The nanobody covered a mostly helical surface of an anti-sigma factor antagonist from Pseudomonadota, where leucine, valine and phenylalanine side chains formed a hydrophobic patch alongside serines and positively charged residues. Every structure and every effect on binding described here was computed, not measured.

Target sequence: MNITEQSVNGVTVLRADGRIDSGNASGFEAALLAAIGTEGTRLVVDMAQLSYISSAGLRCLLVAAKAARVKRGSIALSAMAPHIREVFDVSGFSSLFEIHADAAAAVAALGG

Starting nanobody sequence: QVQLQESGGGLVQPGGSLRLSCAASGFTLDDYFMSWVRQAPGEGREWVSTIEKELDGAYYADSVKGRFTIARDNVKNTLYLLMDSLKSDDTAVYYCARWEFEALSFAYWGQGTQVTVSS

Computed backbone of the complex, before any changes:
């Protein structure tokens, strides 16, 4: 798993490459929480290069959403692969997150 | 033992209202993502609504948004679905379900309660 971070019009974009599983979920969580670190952070988690996410990875996203809310920030997800999107849709999790087709759309939605 | 028992279904006219209940035992309902899922005759299961404490949220499928309200009573350990402005398309067996993150699925289900909306 490789994680990169950039700022686009005041919105932090965090891109995760590869697979998120129980072996690397703690590192993913740490990266998300570090990105949210200050009050009012607007975060996009770009999933364009993410081929797989485990239950541990999904929990990391929920932890991040809670942390963003506590710090009066916001979080959006982008470019979710169809098979990952299906899990979100059947569970209703797609209603918990702002989900966009790509990172640019997500950045625009968060005011970037 | 995790148990979920739905009640409150019935026959109702279009535009009518119903209140479904789901009594939970063997766990604290408030600690989980709890959902209503329905299944119309000959169809797959359709997620209807979820309530959870982590983000303090209640969420709805577009088909029921504005008409249905999910609620819980932590004293009675009971989940509710308040259904208003019912349509024939809402005819289904309604299930109370508990989400299991470890399984990425609804691992615990009630037996269901039938809702029939007919003129």

Residues are numbered sequentially along each chain, not by an antibody scheme, and belong to the binder unless marked as the target's. At the start, F33 in CDR1 and W99 and F101 in CDR3 gathered around target F93. L104 and F106 extended the CDR3 contact, while framework W47 and CDR2 residues L55 and Y59 lay around target S95 and L96.

Step 1 paired D56R in CDR2 with F101E in CDR3 and was predicted to be harmful. F101 had rested against target R59, L62 and F93, while D56 only grazed target R69. The variant could not be placed reliably. A carboxylate on hydrophobic surface and an arginine near another arginine were both plausible costs, and the starting design was kept.

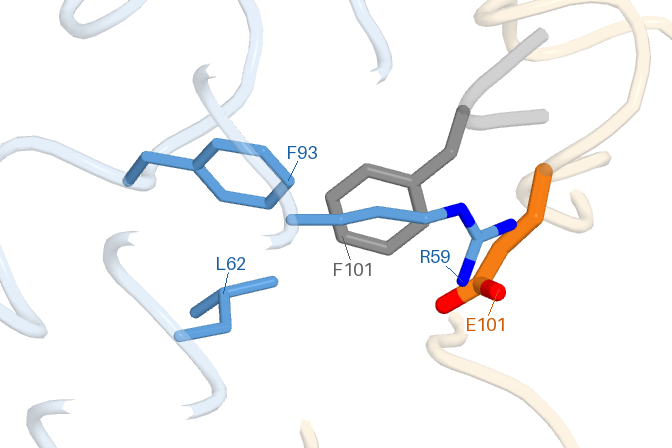
F101E is overlaid on the earlier pose beside target R59, L62 and F93, with the old side chain gray, the new one orange and target residues blue. Dashes in these pictures mark polar contacts in a single prediction; the description keeps to bonds found in a majority of the models.

Step 2, F33W with F101W, was predicted to be helpful and became the best design so far. W33 kept target F93 and L96, left target L62 and formed a hydrogen bond to the backbone of target S91, which a phenylalanine side chain cannot do. W101 retained the old contacts and also reached target S55 and L58. Either indole may have supplied the gain, which came although L55 lost target A65 and Y59 lost target S95.

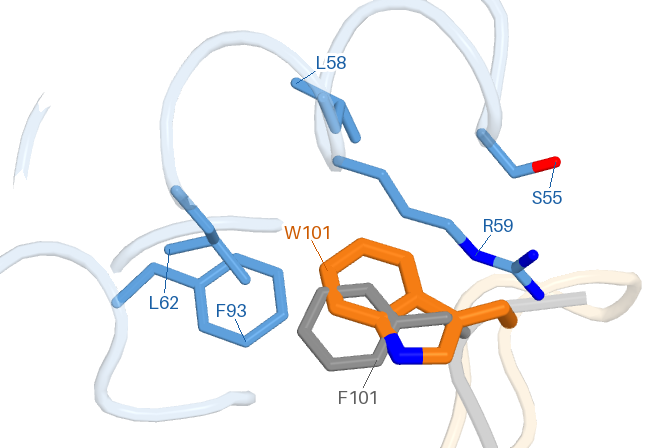
F101W is shown with target S55, L58, R59, L62 and F93.

W99I and E102R, both in CDR3, made up step 3 and were predicted to be very harmful. W99 had lain against target V87, S91 and F93, whereas E102 had no lasting contact. No dependable pose emerged, and losing the broad indole seemed the likelier cause.

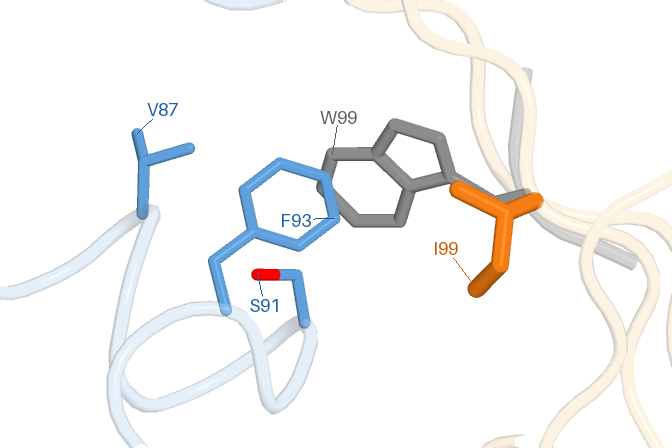
W99I is overlaid on the earlier pose with target V87, S91 and F93.

In step 4, W99S alone was predicted to be very harmful, and the binding mode was again uncertain. Serine is too small and polar to replace an indole over target V87 and F93, so this single mutation suggested that W99 was an anchor.

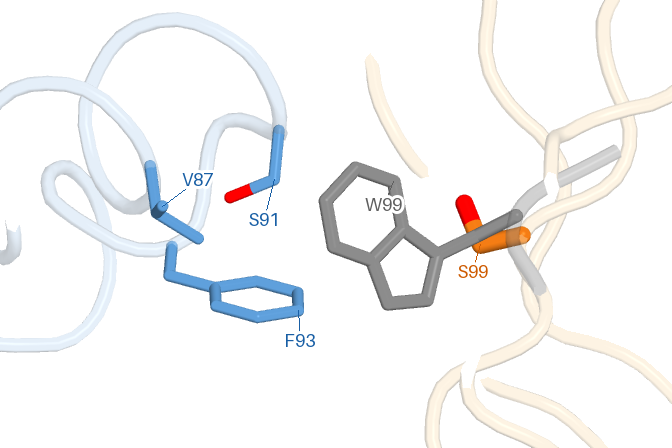
W99S is overlaid on the earlier pose with target V87, S91 and F93.

Step 5 made W101I, which was predicted to be severely harmful. W101 had stretched from target S55 and L58 across to target R59, L62 and F93. With isoleucine no convincing complex formed, probably because a short, branched side chain could not span that surface.

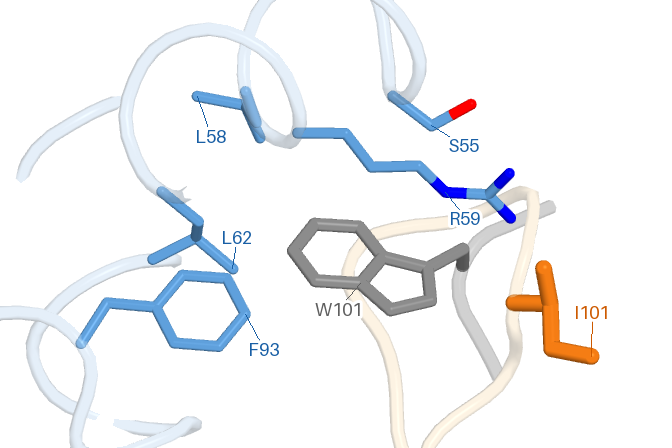
W101I is overlaid on the earlier pose with target S55, L58, R59, L62 and F93.

For W101L in step 6, the predicted effect was also severely harmful, with no reliable pose. Leucine branches farther from the backbone than isoleucine, yet it too failed to replace the ring. Hydrophobic character alone appeared insufficient here.

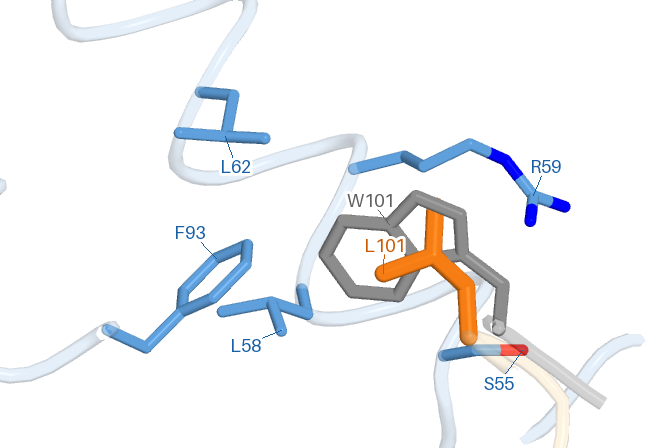
W101L is shown with target S55, L58, R59, L62 and F93.

Step 7 combined W33F with E54L in CDR2 and was predicted to be harmless, leaving the design about level. F33 touched target L62 and F93 but lost target L96 and the hydrogen bond to target S91. L54 gave up the contact E54 had made with target K66. The contacts did not explain why these losses were tolerated, and neither mutation was carried forward.

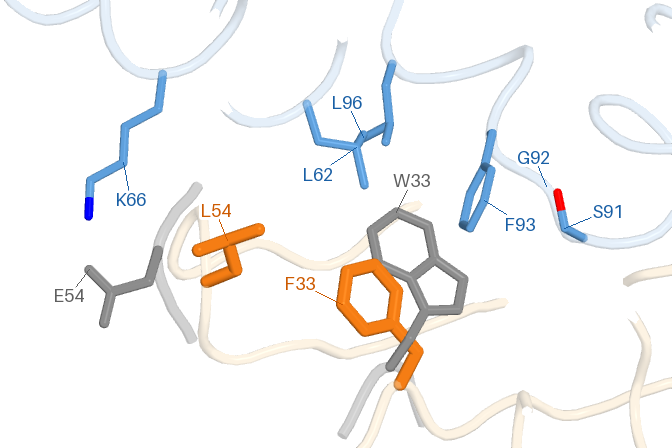
W33F and E54L are shown with target L62, K66, S91, G92, F93 and L96.

At the same positions, W33I and E54W in step 8's stead would have been a separate question; step 8 itself made D56Q and L104V and was predicted to be very harmful. D56 had by then formed a salt bridge with target R69, and L104 had sat against target S55 and L58. The variant had no trustworthy pose. Glutamine removes the charge and valine shortens the reach, so either could have been responsible.

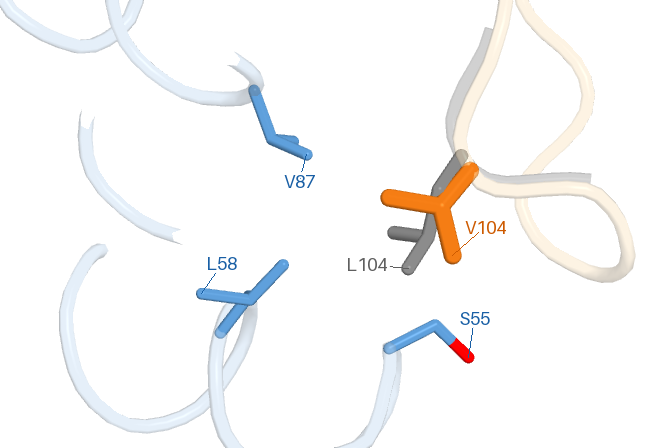
L104V is shown with target S55, L58 and V87.

W33I with E54W, in step 9, was predicted to be harmful. I33 kept only target F93, while W54 lay against target R59 and made a backbone hydrogen bond with target K66. T50 gained a hydrogen bond to the backbone of target S91 and L55 reached target L62, but W47 lost target S95 and W99 lost target F93. The new contacts apparently did not repay the thinner aromatic packing at the centre.

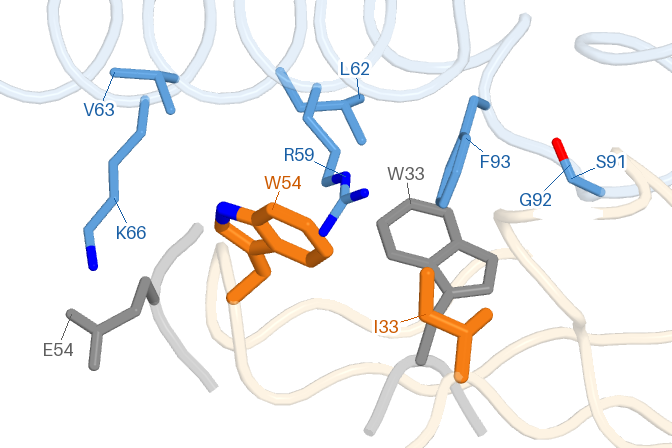
W33I and E54W are shown with target R59, L62, V63, K66, S91, G92 and F93.

Step 10 introduced F106T in CDR3, a change predicted to be very harmful. F106 had covered target S91, and the threonine variant could not be positioned with confidence. The ring mattered more than that modest contact implied, perhaps because it also supported the shape of CDR3.

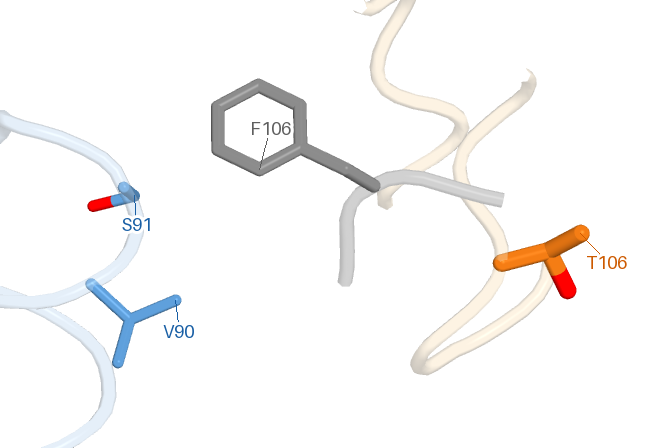
F106T is overlaid on the earlier pose with target V90 and S91.

In step 11, Y59P and W101Y together were predicted to be severely harmful. Y59 had touched target L96, W101 had covered the patch around target L62, and no clear pose survived their replacement. Proline may have distorted the backbone, or tyrosine may have been too small or polar a substitute for the indole.

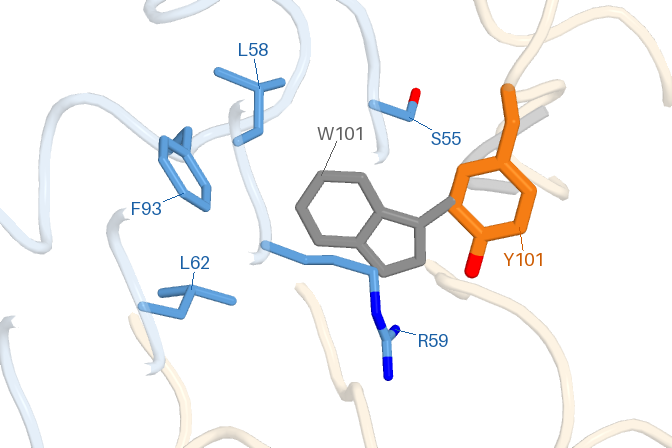
W101Y is shown with target S55, L58, R59, L62 and F93.

Y59L, in step 12, was predicted to be helpful and joined W33 and W101 in the best design so far. Leucine met target L96 just as tyrosine had, so the contacts did not account for the gain. A compact aliphatic side chain may simply have fitted that target leucine better.

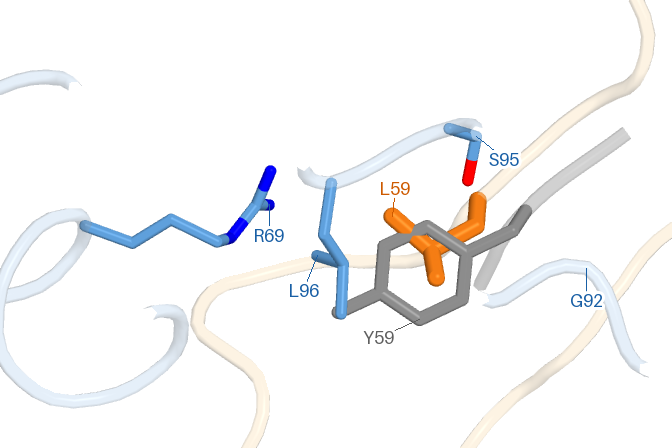
Y59L is shown with target R69, G92, S95 and L96.

Step 13 tested W33F alone, and it was predicted to be harmful. F33 held target L62 and F93 but lost target L96 and the hydrogen bond to the backbone of target S91. W47 picked up a bond to that backbone while losing target S95. This favored tryptophan, plausibly for its size and ring NH. The margin seemed to depend on context, since the same mutation had been tolerated alongside E54L when Y59 was present.

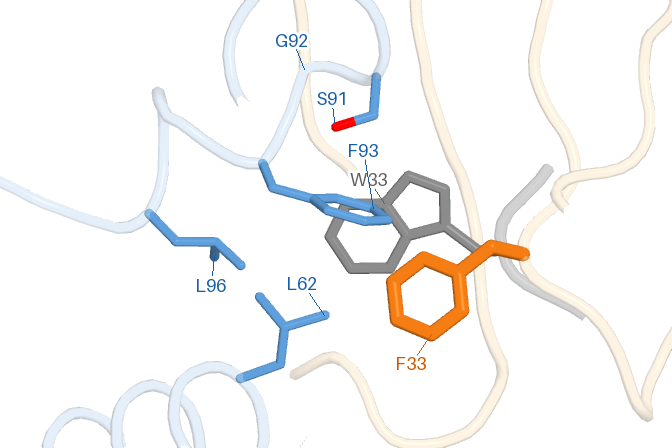
W33F is shown with target L62, S91, G92, F93 and L96.

G57A in CDR2 and F106R formed step 14, predicted to be very harmful. G57 had skimmed target R69 and F106 had covered target V90 and S91, but neither replacement held a contact, and the binder shifted. S35 and T50 bonded to the backbone of target S91 and W47 reached target V90, while W33, W99 and W101 lost target L96, F93 and L62, respectively. As in step 9, extra hydrogen bonds seemed a poor trade for hydrophobic packing.

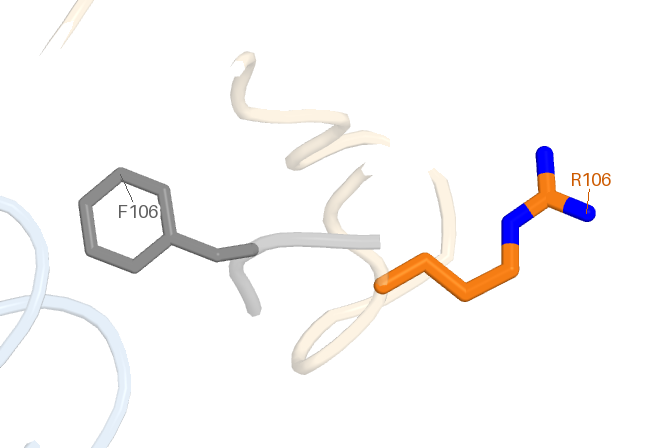
F106R is shown with the old binder overlaid on the new pose.

In step 15, the CDR1 mutation S35Q was predicted to be severely harmful. S35 had only brushed target S91, yet glutamine left no credible pose. There was probably too little room for a longer side chain.

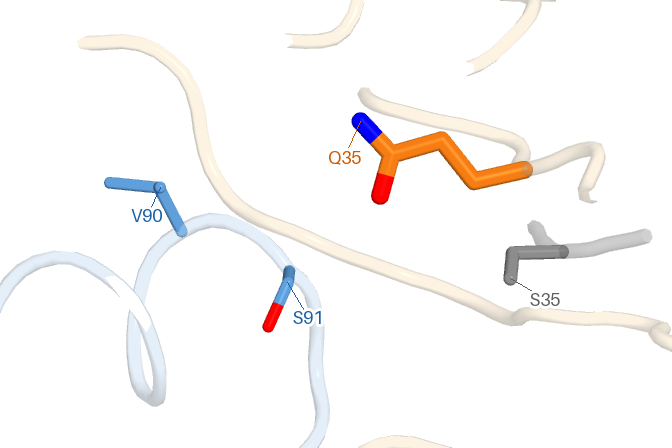
S35Q is shown with target V90 and S91.

Step 16 brought L55T and L104R, together predicted to be very harmful. L55 had leaned on target K66, and L104 on target S55 and L58. The variant's placement was unresolved. Both mutations made a nonpolar contact more polar, and their effects could not be separated.

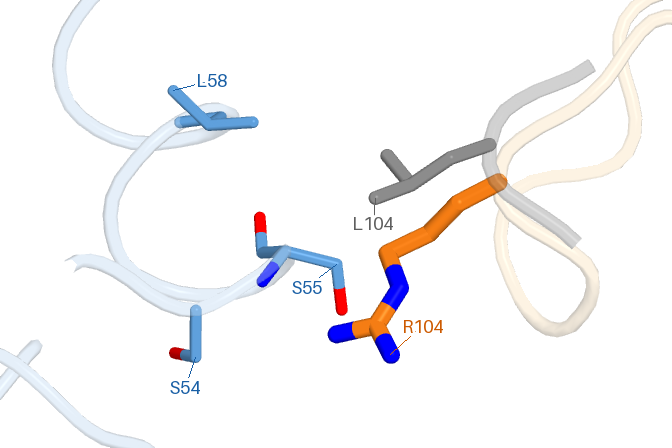
L104R is overlaid on the earlier pose with target S54, S55 and L58.

The CDR2 pair E52L and D56R, in step 17, was predicted to be harmful. The salt bridge from E52 to target K66 and the backbone hydrogen bond between D56 and target R69 both disappeared. W33 also lost target L96 and its bond to target S91, and W101 exchanged target L62 for target S55. Making the loop more positive probably suited this basic edge poorly.

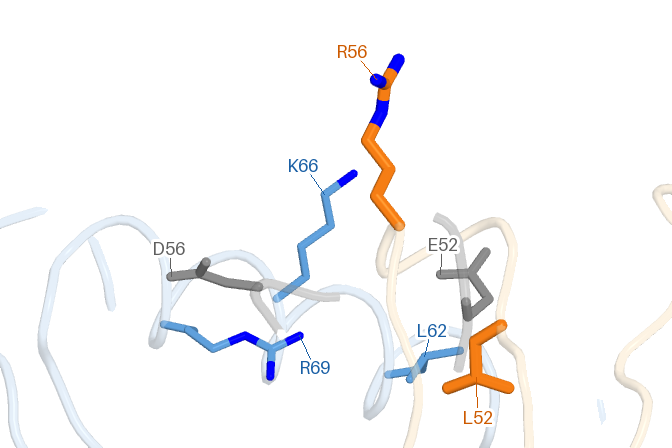
E52L and D56R are shown with target L62, K66 and R69.

Step 18, D56G with G57A, was predicted to be harmful. Neither new residue stayed in touch with target R69. W33 lost target L96 and its bond to the backbone of target S91, which W47 and T50 bonded instead. Moving the glycine may have reshaped CDR2 and disturbed its neighbors, although the lost charge could also have contributed.

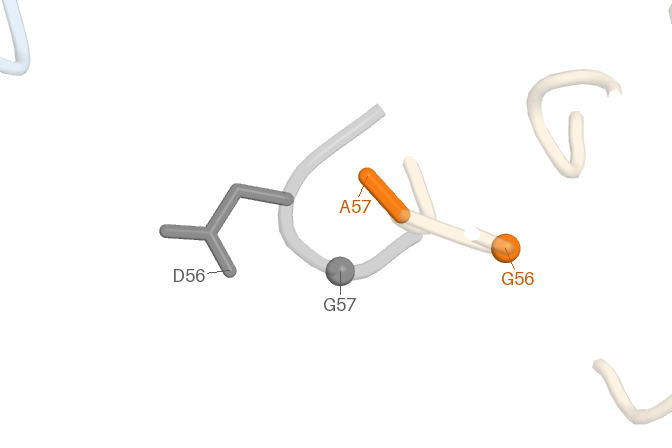
D56G and G57A are shown with the old binder overlaid on the new pose.

In step 19, A58S and L59I in CDR2 were predicted to be helpful, and both were kept. A58 had been in marginal contact with target R69, whereas S58 had no stable partner, and I59 met target L96 as leucine had. The contacts left the gain unexplained, and neither mutation could be credited alone.

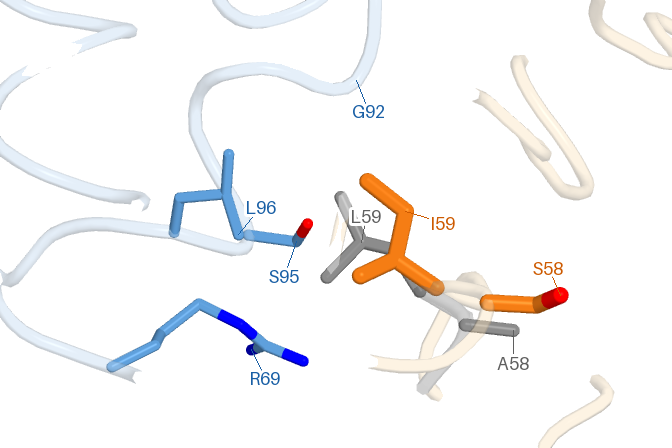
L59I and A58S are shown with target R69, G92, S95 and L96.

That variant was the best overall, carrying F33W, A58S, Y59I and F101W relative to the start. It was predicted to be far better than the starting design, with moderate confidence in its modelled interface.

Final nanobody sequence: QVQLQESGGGLVQPGGSLRLSCAASGFTLDDYWMSWVRQAPGEGREWVSTIEKELDGSIYADSVKGRFTIARDNVKNTLYLLMDSLKSDDTAVYYCARWEWEALSFAYWGQGTQVTVSS

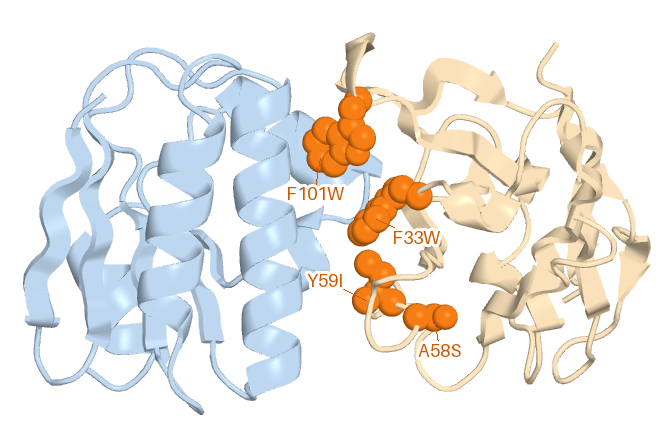
The whole final complex is shown with the target pale blue, the binder pale orange and the side chains that differ from the start as orange spheres.

For this target, the predictions favored large aromatic side chains around target F93. These were W99 reaching target V87 and S91, W101 spanning target L58, R59 and L62, and W33 combining packing with a hydrogen bond to the backbone of target S91. They also favored F106 over target V90 and S91, a small residue at position 35, and leucine or isoleucine at position 59 against target L96. W47 covered target S91, G92 and S95 but was never varied.

With evidence only from paired mutations, the predictions supported keeping leucines at positions 55 and 104, glycine at 57, and acidic E52 and D56 facing target K66 and R69. They argued against small or aliphatic replacements for W99 and W101, polar or charged residues on the hydrophobic patch, added bulk at position 35, and positive charge opposite the target's basic edge.